# Side chain by side chain: a minibinder for a Mytilus protein

The target is an SGNH hydrolase-type esterase domain-containing protein from Mytilus.

Target sequence: MSTFTDLSQTEIVVVGHSFVRRLRGKFGTTPFHRSFALPSRTECVGTFDGRKMSTLHQVEQYARSLRQIYRQQRTSPFAVVLSIGGNDIDSRHFNESDYMRLLKRIIDTFNEAGVERVVVCNILPRKTPIKISSESYSQRRDLINNRLRLLARESIRRKTIYIYEFPSWITNKDLFCRDGIHFTHFGMSKYYFAIKAAILKTRGIGTNKRLGRAARR

Starting minibinder: MDPFDFFDMSPTTLLALALFLLQQAIEDGGSLDSPAARSAYRYIASQSDNPAARAALRVLARLRRRRRRRR

Backbone model:
């Protein structure tokens, strides 16, 4: 049985691709909505002044900076939510084993930085990827999303790693702009609520009845 | 207004973000004179009682000297 965590005195950082930056831009001026209407101190980190959190490599750099600070101060955010991977699989140089190795290293680096809970969101769809064909992107997305399900099973008793799967509606074309990658205003509203659900996984129990039943297995 | 005032983060988490942004800018050959870079440096310097901030400034100074020599 997972231990319930009261979020009222926790810090949560949402990290990832430009979609995460767009959440901040859409809701970042209203403190209530910026915190996803939750009692935690929540902030979204993506692109800031041309500096990007767009690939796993860049997320690893952030995790290392956080670890460096933790080694000196012994404080850290309670949890990190990762919504990343689309750019890594939309690449001519993609390798599944290397992707998963890097992801696991990132998770371990956050844990070494004192982050108690890391939530990994699965990879978002793209109708018109930039570097590869739509078919290749979909195949790679399915491949990695299946590897995340396996990671969830292998980690079922480890209380530091959680996997969030976006609901099936995430593939609806009405959520995406004509570029086939970025969310419309409506799509961003739906994405906001999905990320809120991912944040709630950091509580450990009582946030999703199906997850709670799965955790009992 | 200081761009770092808009983040709702603990001082330690914000310090890690500032360090990340400046290291990335140095490694990519980007501008260190942008408002965000200046704000990040200013934030780190404002934390001078924090050993992690002092260590971060030493790392950044070393990286800037290495970048300058490569020019």
């Amino acid at each position: 049985m997972s231990t319930f965590t009261d979020l009222s005195q926790t810090e949560i950082v949402v990290v990832g691709h430009s979609f995460v930056r767009r959440l901040r831009g859409k809701f970042g001026t209203t403190p209530f909505h910026r915190s996803f209407a939750l009692p935690s101190r929540t902030e979204c980190v993506g692109t800031f002044d041309g500096r990007k959190m767009s690939t796993l490599h860049q997320v690893e750099q952030y995790a290392r900076s956080l670890r460096q600070i933790y080694r000196q101060q012994r404080t850290s955010p309670f949890a990190v939510v990762l919504s990343i991977g689309g750019n890594d699989i939309d690449s001519r140089h993609f390798n599944e084993s290397d992707y998963m190795r890097l992801l696991k290293r990132i998770i371990d680096t956050f844990n070494e930085a004192g982050v108690e809970r890391v939530v990994v969101c699965n990879i978002l769809p793209r109708k018109t990827p930039i570097k590869i064909s739509s078919e290749s992107y979909s195949q790679r997305r399915d491949l990695i999303n299946n590897r995340l399900r396996l990671l969830a099973r292998e980690s079922i008793r480890r209380k530091t790693i959680y996997i969030y799967e976006f609901p099936s509606w995430i593939t609806n074309k009405d959520l995406f702009c004509r570029d086939g990658i970025h969310f419309t205003h409506f799509g961003m509203s739906k994405y906001y609520f999905a990320i809120k659900a991912a944040i709630l996984k950091t509580r450990g129990i009582g946030t999703n009845k199906r997850l709670g039943r799965a955790a009992r297995r | 207004m200081d761009p770092f005032d808009f983040f709702d983060m603990s001082p330690t988490t914000l310090l890690a973000l500032a360090l990340f942004l400046l290291q990335q800018a140095i490694e990519d050959g980007g501008s260190l004179d942008s408002p965000a870079a200046r704000s990040a440096y200013r934030y780190i310097a404002s934390q001078s009682d924090n050993p992690a901030a002092r260590a971060a400034l030493r790392v950044l100074a070393r990286l800037r000297r290495r970048r300058r020599r490569r020019r």

Every structure here, and every gain, loss or tie in binding, is a computed estimate rather than a measurement.

## The first helix and the loop before it

Problem: I can only afford mutants predicted to bind better. Does histidine in place of the binder's Phe20 qualify?

Solution: It doesn't; predicted binding falls sharply. Phe20 rests against the target's Met53, Gln61 and Tyr62, whereas the mutant finds no reliable placement. A smaller, more polar ring probably suits this partly greasy patch poorly. The starting design remains the baseline, the best so far.

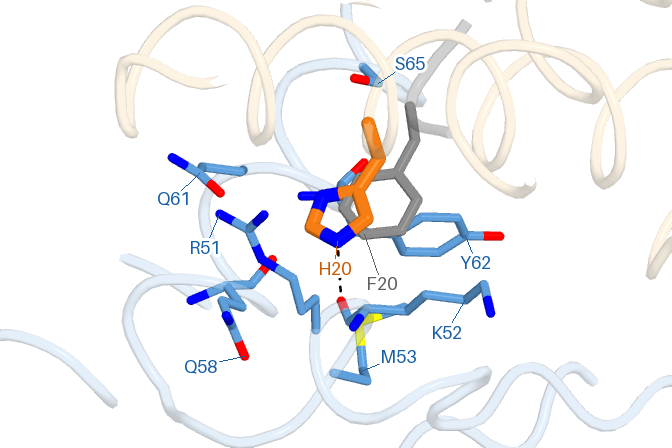
Histidine (orange) in place of Phe20 (gray), with target residues including Met53, Gln61 and Tyr62 in blue. Dashes in these pictures mark polar contacts in a single prediction; the text follows the consensus of the predictions, so the two can differ.

Problem: In the model, does threonine in place of Phe6 tighten or loosen the complex?

Solution: It tightens the modelled complex. Phe6 only grazes the target's Arg24 and Glu43. Thr6 hydrogen-bonds to Arg24, and its backbone bonds to the target's Arg24 and Arg34. A small polar residue seems to let this loop approach the arginines. Thr6 joins the baseline.

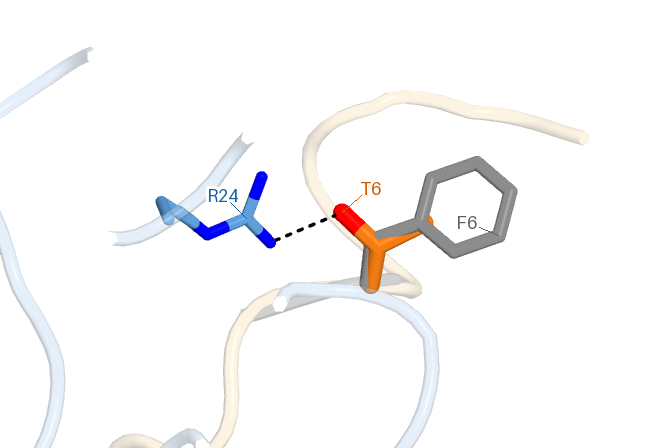
Threonine in place of Phe6, with the target's Arg24.

Problem: How does tyrosine in place of Leu19, with glutamate in place of Gln24, affect binding?

Solution: Very unfavourably: predicted binding suffers badly. In the baseline, Leu19 leans on the target's Ser65, and Gln24 brushes its Arg51, Gln58 and Gln61. The mutant has no dependable pose, so the added bulk and the added charge cannot be judged separately.

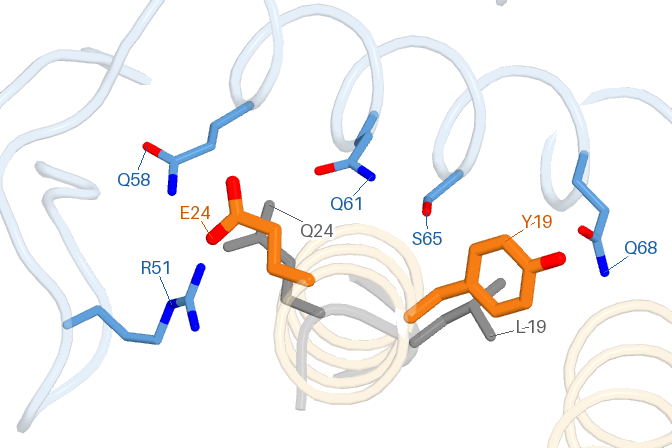
Tyr19 and Glu24 overlaid on the baseline pose, with the target's Arg51, Gln61 and Ser65.

Problem: Is serine in place of Ala16, with tyrosine in place of Leu21, an upgrade or a downgrade?

Solution: A large predicted downgrade. Ser16 keeps alanine's contact with the target's Leu66 but loses Ser65, while Tyr21 meets the target's Phe48 as leucine does. Further off, Thr6 loses its backbone bonds to the arginines. Burying a hydroxyl beside Leu66 may be costly, but either substitution could be responsible.

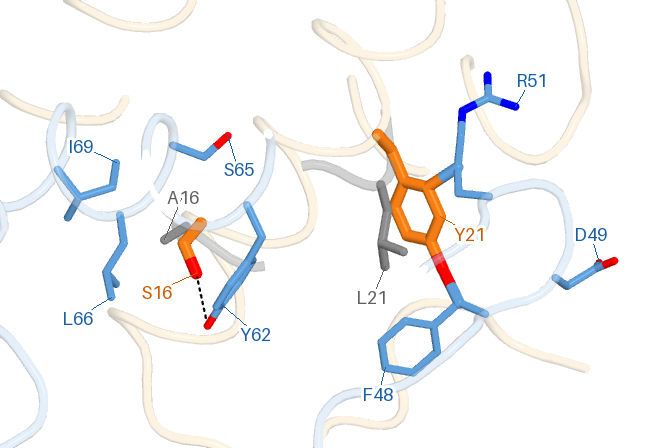
Ser16 and Tyr21, with the target's Phe48, Ser65 and Leu66.

## The third helix

Problem: On a budget reserved for predicted gains, does phenylalanine in place of Ala55 qualify?

Solution: It qualifies; predicted binding goes up. Ala55 reaches only the target's Gln72, while the ring also covers Gln68. Glutamine's methylenes and flat amide make a reasonable bed for an aromatic ring, which apparently outweighs the hydrogen bonds lost by the binder's Asp8 and Glu27. Phe55 is carried forward.

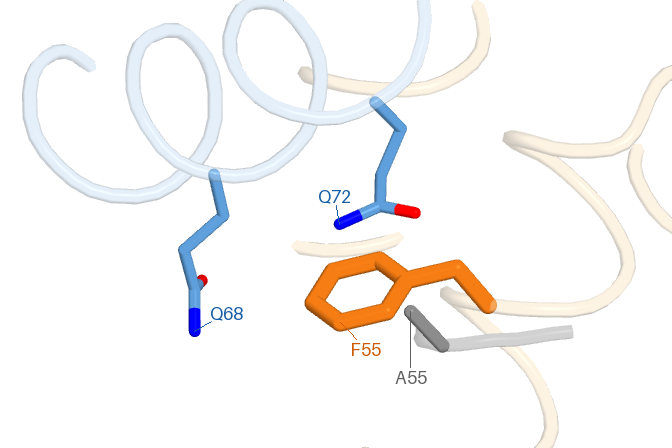
Phenylalanine in place of Ala55, with the target's Gln68 and Gln72.

## Along the first and second helices

Problem: Does leucine in place of Phe20 tighten or loosen the modelled complex?

Solution: It loosens the modelled complex greatly. Phe20 now spans the target's Met53, Gln58, Gln61 and Tyr62. Leucine packs against only the last two, its backbone bonds to the target's Ser65, and the binder shifts. Hydrophobicity alone seems insufficient without the ring's reach.

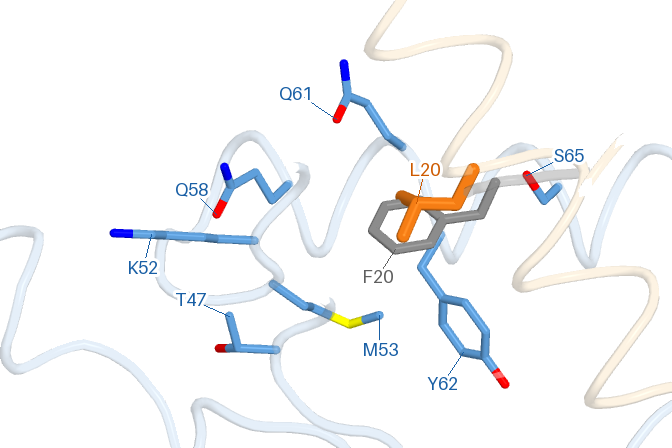
Leucine in place of Phe20, with the target's Met53, Gln58, Gln61 and Tyr62.

Problem: What is the effect of glutamate in place of Leu15?

Solution: Strongly unfavourable, by prediction. Glu15 keeps leucine's contact with the target's Ile69 and adds a hydrogen bond to its Gln73, but the binder's Phe7 leaves the target's Arg24 and Phe48. An extra hydrogen bond is no guarantee: leucine's branched, nonpolar shape may simply seat the helix better.

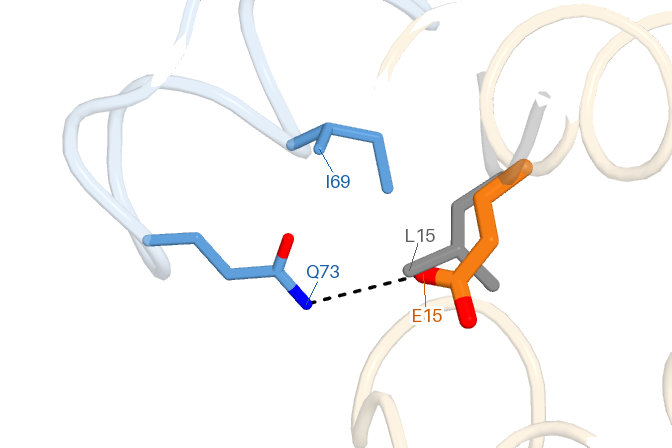
Glutamate in place of Leu15, with the target's Ile69 and Gln73.

Problem: Is glutamate in place of Ala36 an upgrade or a downgrade?

Solution: Neither; the prediction is a sideways move. Ala36, on the second helix, touches the target's Asp49. Glu36 lies against the target's Phe48 instead, and the binder's Phe7 loses that same partner. With no salt bridge formed, this looks like an even trade, and the baseline keeps alanine.

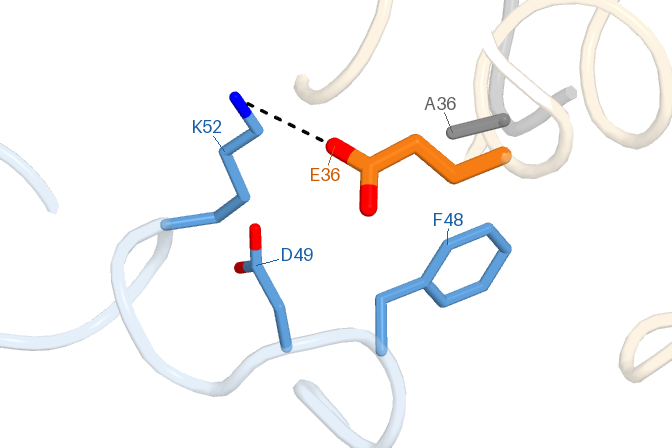
Glutamate in place of Ala36, with the target's Phe48, Asp49 and Lys52.

Problem: If I pay only for predicted improvements, does tyrosine in place of Phe20, with asparagine in place of Gln23, qualify?

Solution: It doesn't; predicted binding drops steeply. Tyr20 preserves phenylalanine's packing and adds a hydrogen bond to the backbone of the target's Lys52. Asn23, one methylene shorter than glutamine, loses the hydrogen bond to the target's Ser65. That loss is a plausible cause, though the pairing leaves tyrosine's own effect unknown.

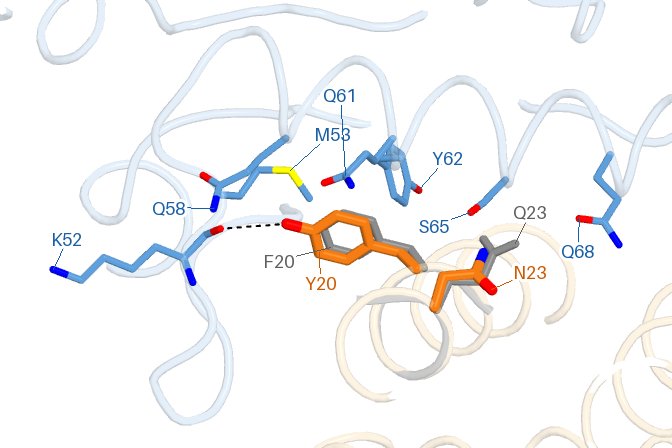
Tyr20 and Asn23, with the target's Lys52, Tyr62 and Ser65.

Problem: Does leucine in place of Ala16 make the computed complex tighter or looser?

Solution: Much looser, in the model. Ala16 nestles against the target's Leu66, and with leucine no convincing arrangement emerges. The helix probably passes too close to the target here to admit more than a small side chain.

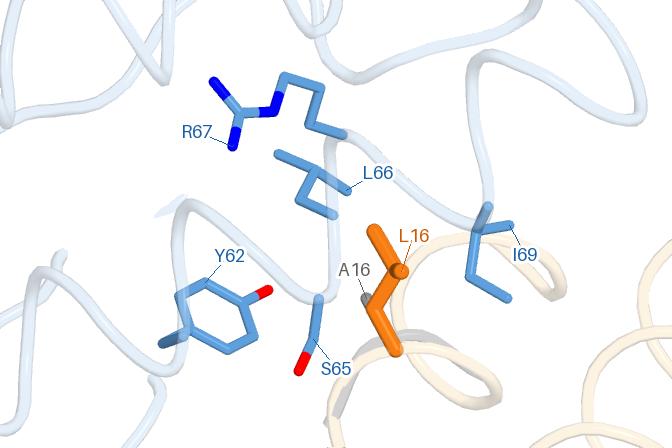
Leucine in place of Ala16, overlaid on the baseline pose, with the target's Tyr62, Ser65 and Leu66.

Problem: How does glycine in place of Asp8, with isoleucine in place of Leu17, affect binding?

Solution: Very unfavourably; predicted binding is far weaker. Asp8's salt bridge to the target's Arg41 gives way to a backbone hydrogen bond. Ile17 retains the target's Val45 but trades Tyr62 for Phe48. Both the lost charge pair and the altered branching could contribute.

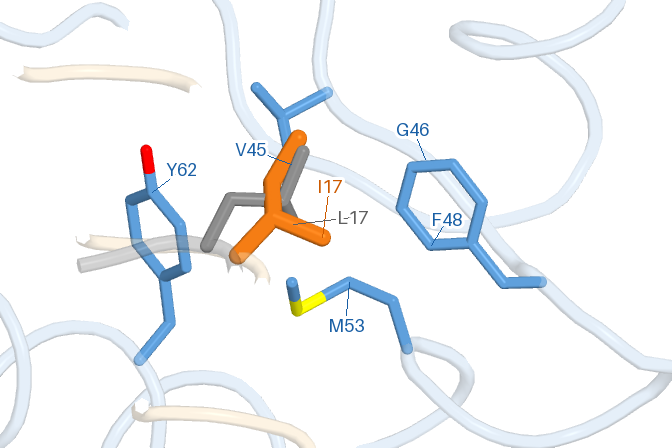
Isoleucine in place of Leu17, with the target's Val45, Phe48 and Tyr62.

Problem: Is histidine in place of Leu17 a step up or a step down?

Solution: A predicted step down. His17 keeps leucine's target partners, Val45 and Tyr62, adds Phe48 and hydrogen-bonds to Tyr62, while the binder's Thr12 stops packing against the target's Thr75. The new bond may not repay the cost of putting a polar ring in hydrophobic surroundings.

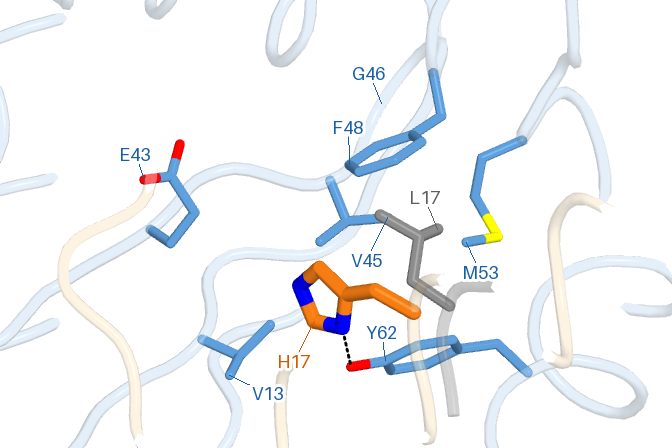
Histidine in place of Leu17, with the target's Val45, Phe48 and Tyr62.

Problem: My budget covers only predicted gains. Does methionine in place of Leu15 make the cut?

Solution: It doesn't; predicted binding goes far down. Both side chains touch the target's Ile69, so the local contact doesn't explain it. As with glutamate, the binder's Phe7 leaves the target's Arg24 and Phe48, suggesting that leucine's shape matters beyond its greasiness.

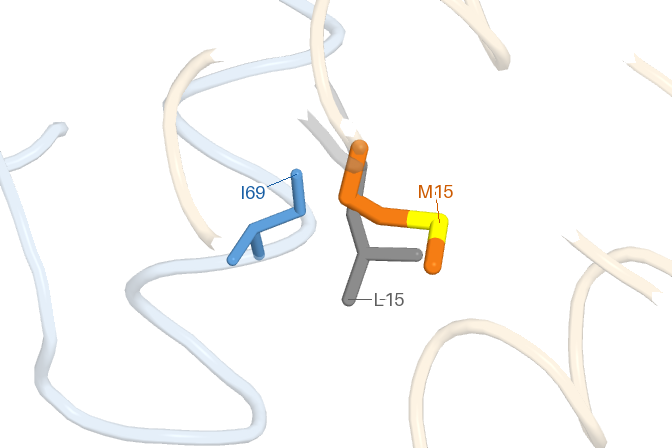
Methionine in place of Leu15, with the target's Ile69.

Problem: Does asparagine in place of both Leu15 and Leu17 tighten or loosen the modelled complex?

Solution: It loosens the modelled complex considerably. Asn15 still touches the target's Ile69, but Asn17 exchanges packing against the target's Val45 and Tyr62 for a hydrogen bond to Tyr62, and the binder moves. Short amides seem poor substitutes for leucine, though their individual costs are unresolved.

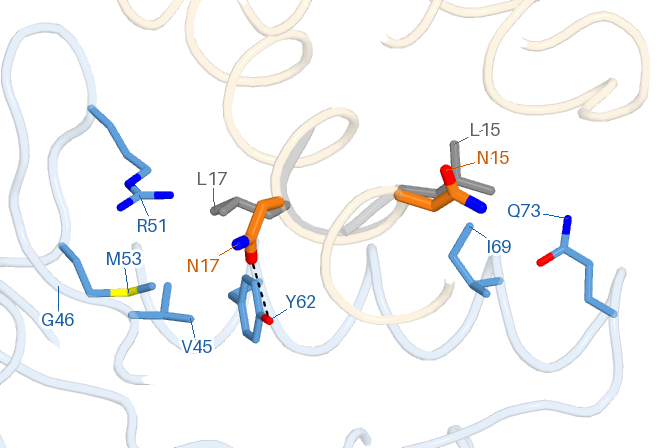
Asn15 and Asn17, with the target's Val45, Tyr62 and Ile69.

## The edges of the interface

Problem: What does asparagine in place of Glu27 do to binding?

Solution: It is highly unfavourable in the prediction. Glu27 has no lasting contact with the target, and Asn27 only skims the target's Gln61, so the contacts offer no explanation. Asparagine is a poorer helix former, which might unsettle the binder itself.

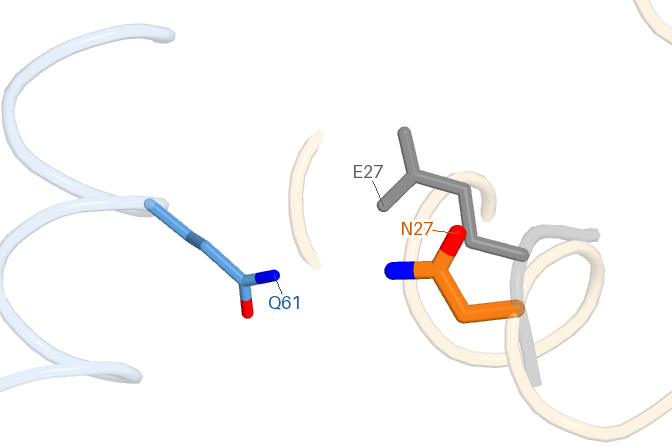
Asparagine in place of Glu27, with the target's Gln61.

Problem: Is lysine in place of Gln23, with histidine in place of Ala52, an upgrade or a downgrade?

Solution: A severe predicted downgrade. In the baseline, Gln23 hydrogen-bonds to the target's Ser65, and Ala52 tucks against its Gln72 and Gln73. The mutant settles into no trustworthy pose. Losing the amide or crowding the third helix could each account for that.

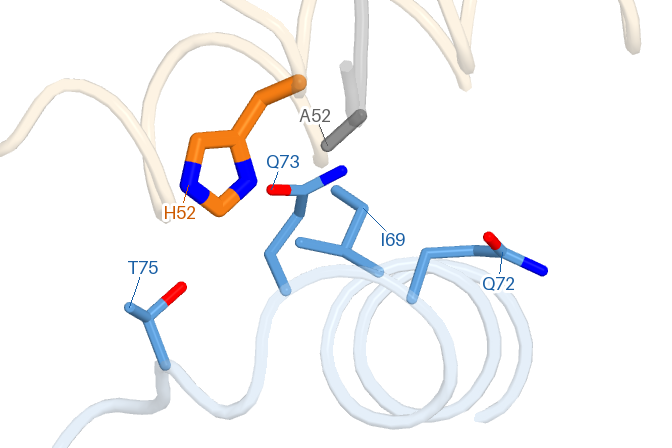
Histidine in place of Ala52, with the target's Gln72 and Gln73.

Problem: With money only for predicted improvements, does glutamate in place of Ala36, with glycine in place of the binder's Asp49, qualify?

Solution: It qualifies; predicted binding rises. Where Ala36 touches the target's own Asp49, Glu36 forms a salt bridge with the target's Lys52, packs against Lys52 and Phe48, and hydrogen-bonds to the Phe48 backbone. The binder's position 49 has no stable target contact before or after. Since Glu36 alone is neutral, glycine seems to help indirectly, perhaps by letting the second helix settle differently, though it is never tried alone. Both substitutions enter the baseline.

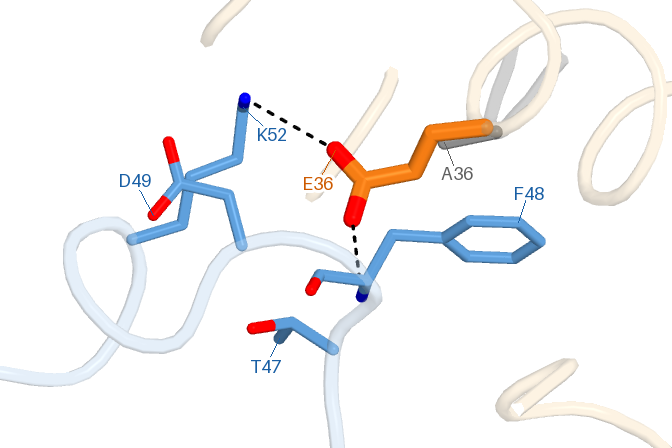
Glutamate in place of Ala36, with the target's Phe48, Asp49 and Lys52.

Problem: Does glutamate in place of Ser10 tighten or loosen the computed complex?

Solution: It loosens the computed complex markedly. Ser10 hydrogen-bonds to the target's Glu11 through both backbone and side chain. Glu10 keeps the backbone bond and gains a salt bridge to the target's Arg41, but loses the hydroxyl's bond. Setting one carboxylate beside another probably costs more than the bridge returns.

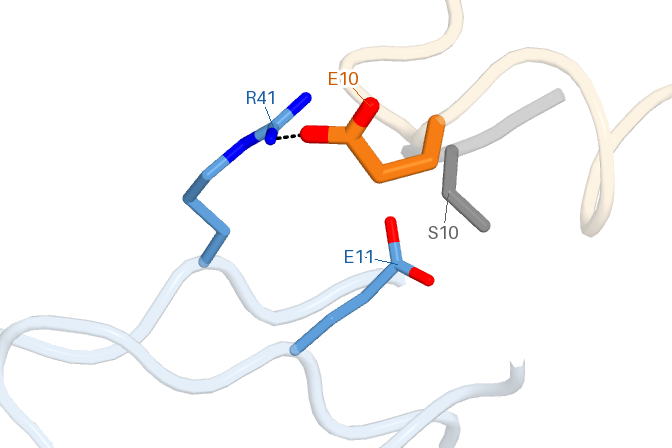
Glutamate in place of Ser10, with the target's Glu11 and Arg41.

## The whole interface

The best design carries Thr6, Glu36, Gly49 and Phe55. It is predicted to bind far better than the starting design, with a confidently modelled interface.

Final minibinder: MDPFDTFDMSPTTLLALALFLLQQAIEDGGSLDSPEARSAYRYIASQSGNPAARFALRVLARLRRRRRRRR

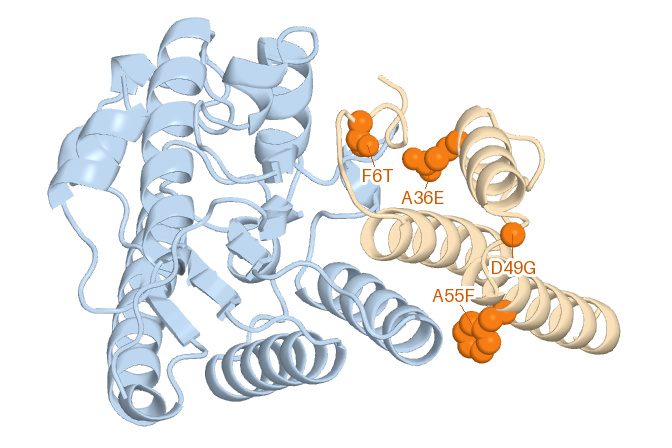
The final complex, with the target in pale blue, the binder in pale orange and the substituted side chains as orange spheres.

The predictions favour a closely fitted, largely hydrophobic face on the binder's first helix: Leu15 against the target's Ile69, a small Ala16 against Leu66, Leu17 against Val45 and Tyr62, and the ring of Phe20 across Met53, Gln61 and Tyr62.

Around that core, they favour a hydroxyl at binder position 10 for the target's Glu11, glutamate at 36 for its Lys52 when glycine occupies 49, and an aromatic ring at 55 over its Gln68 and Gln72. Gln23 looks worth keeping for its bond to the target's Ser65, although it is only ever changed in pairs. Threonine is preferred to phenylalanine at 6, even though in the final model the backbone bonds to the target's arginines come from the binder's Asp2 and Asp5.

The predictions argue against bulk at binder position 16, a smaller side chain at 20, polar residues at 15 or 17, even methionine at 15, glutamate at 10 and asparagine at 27. On this target, a new hydrogen bond or salt bridge seldom appears to make up for disturbing a side chain that already fits.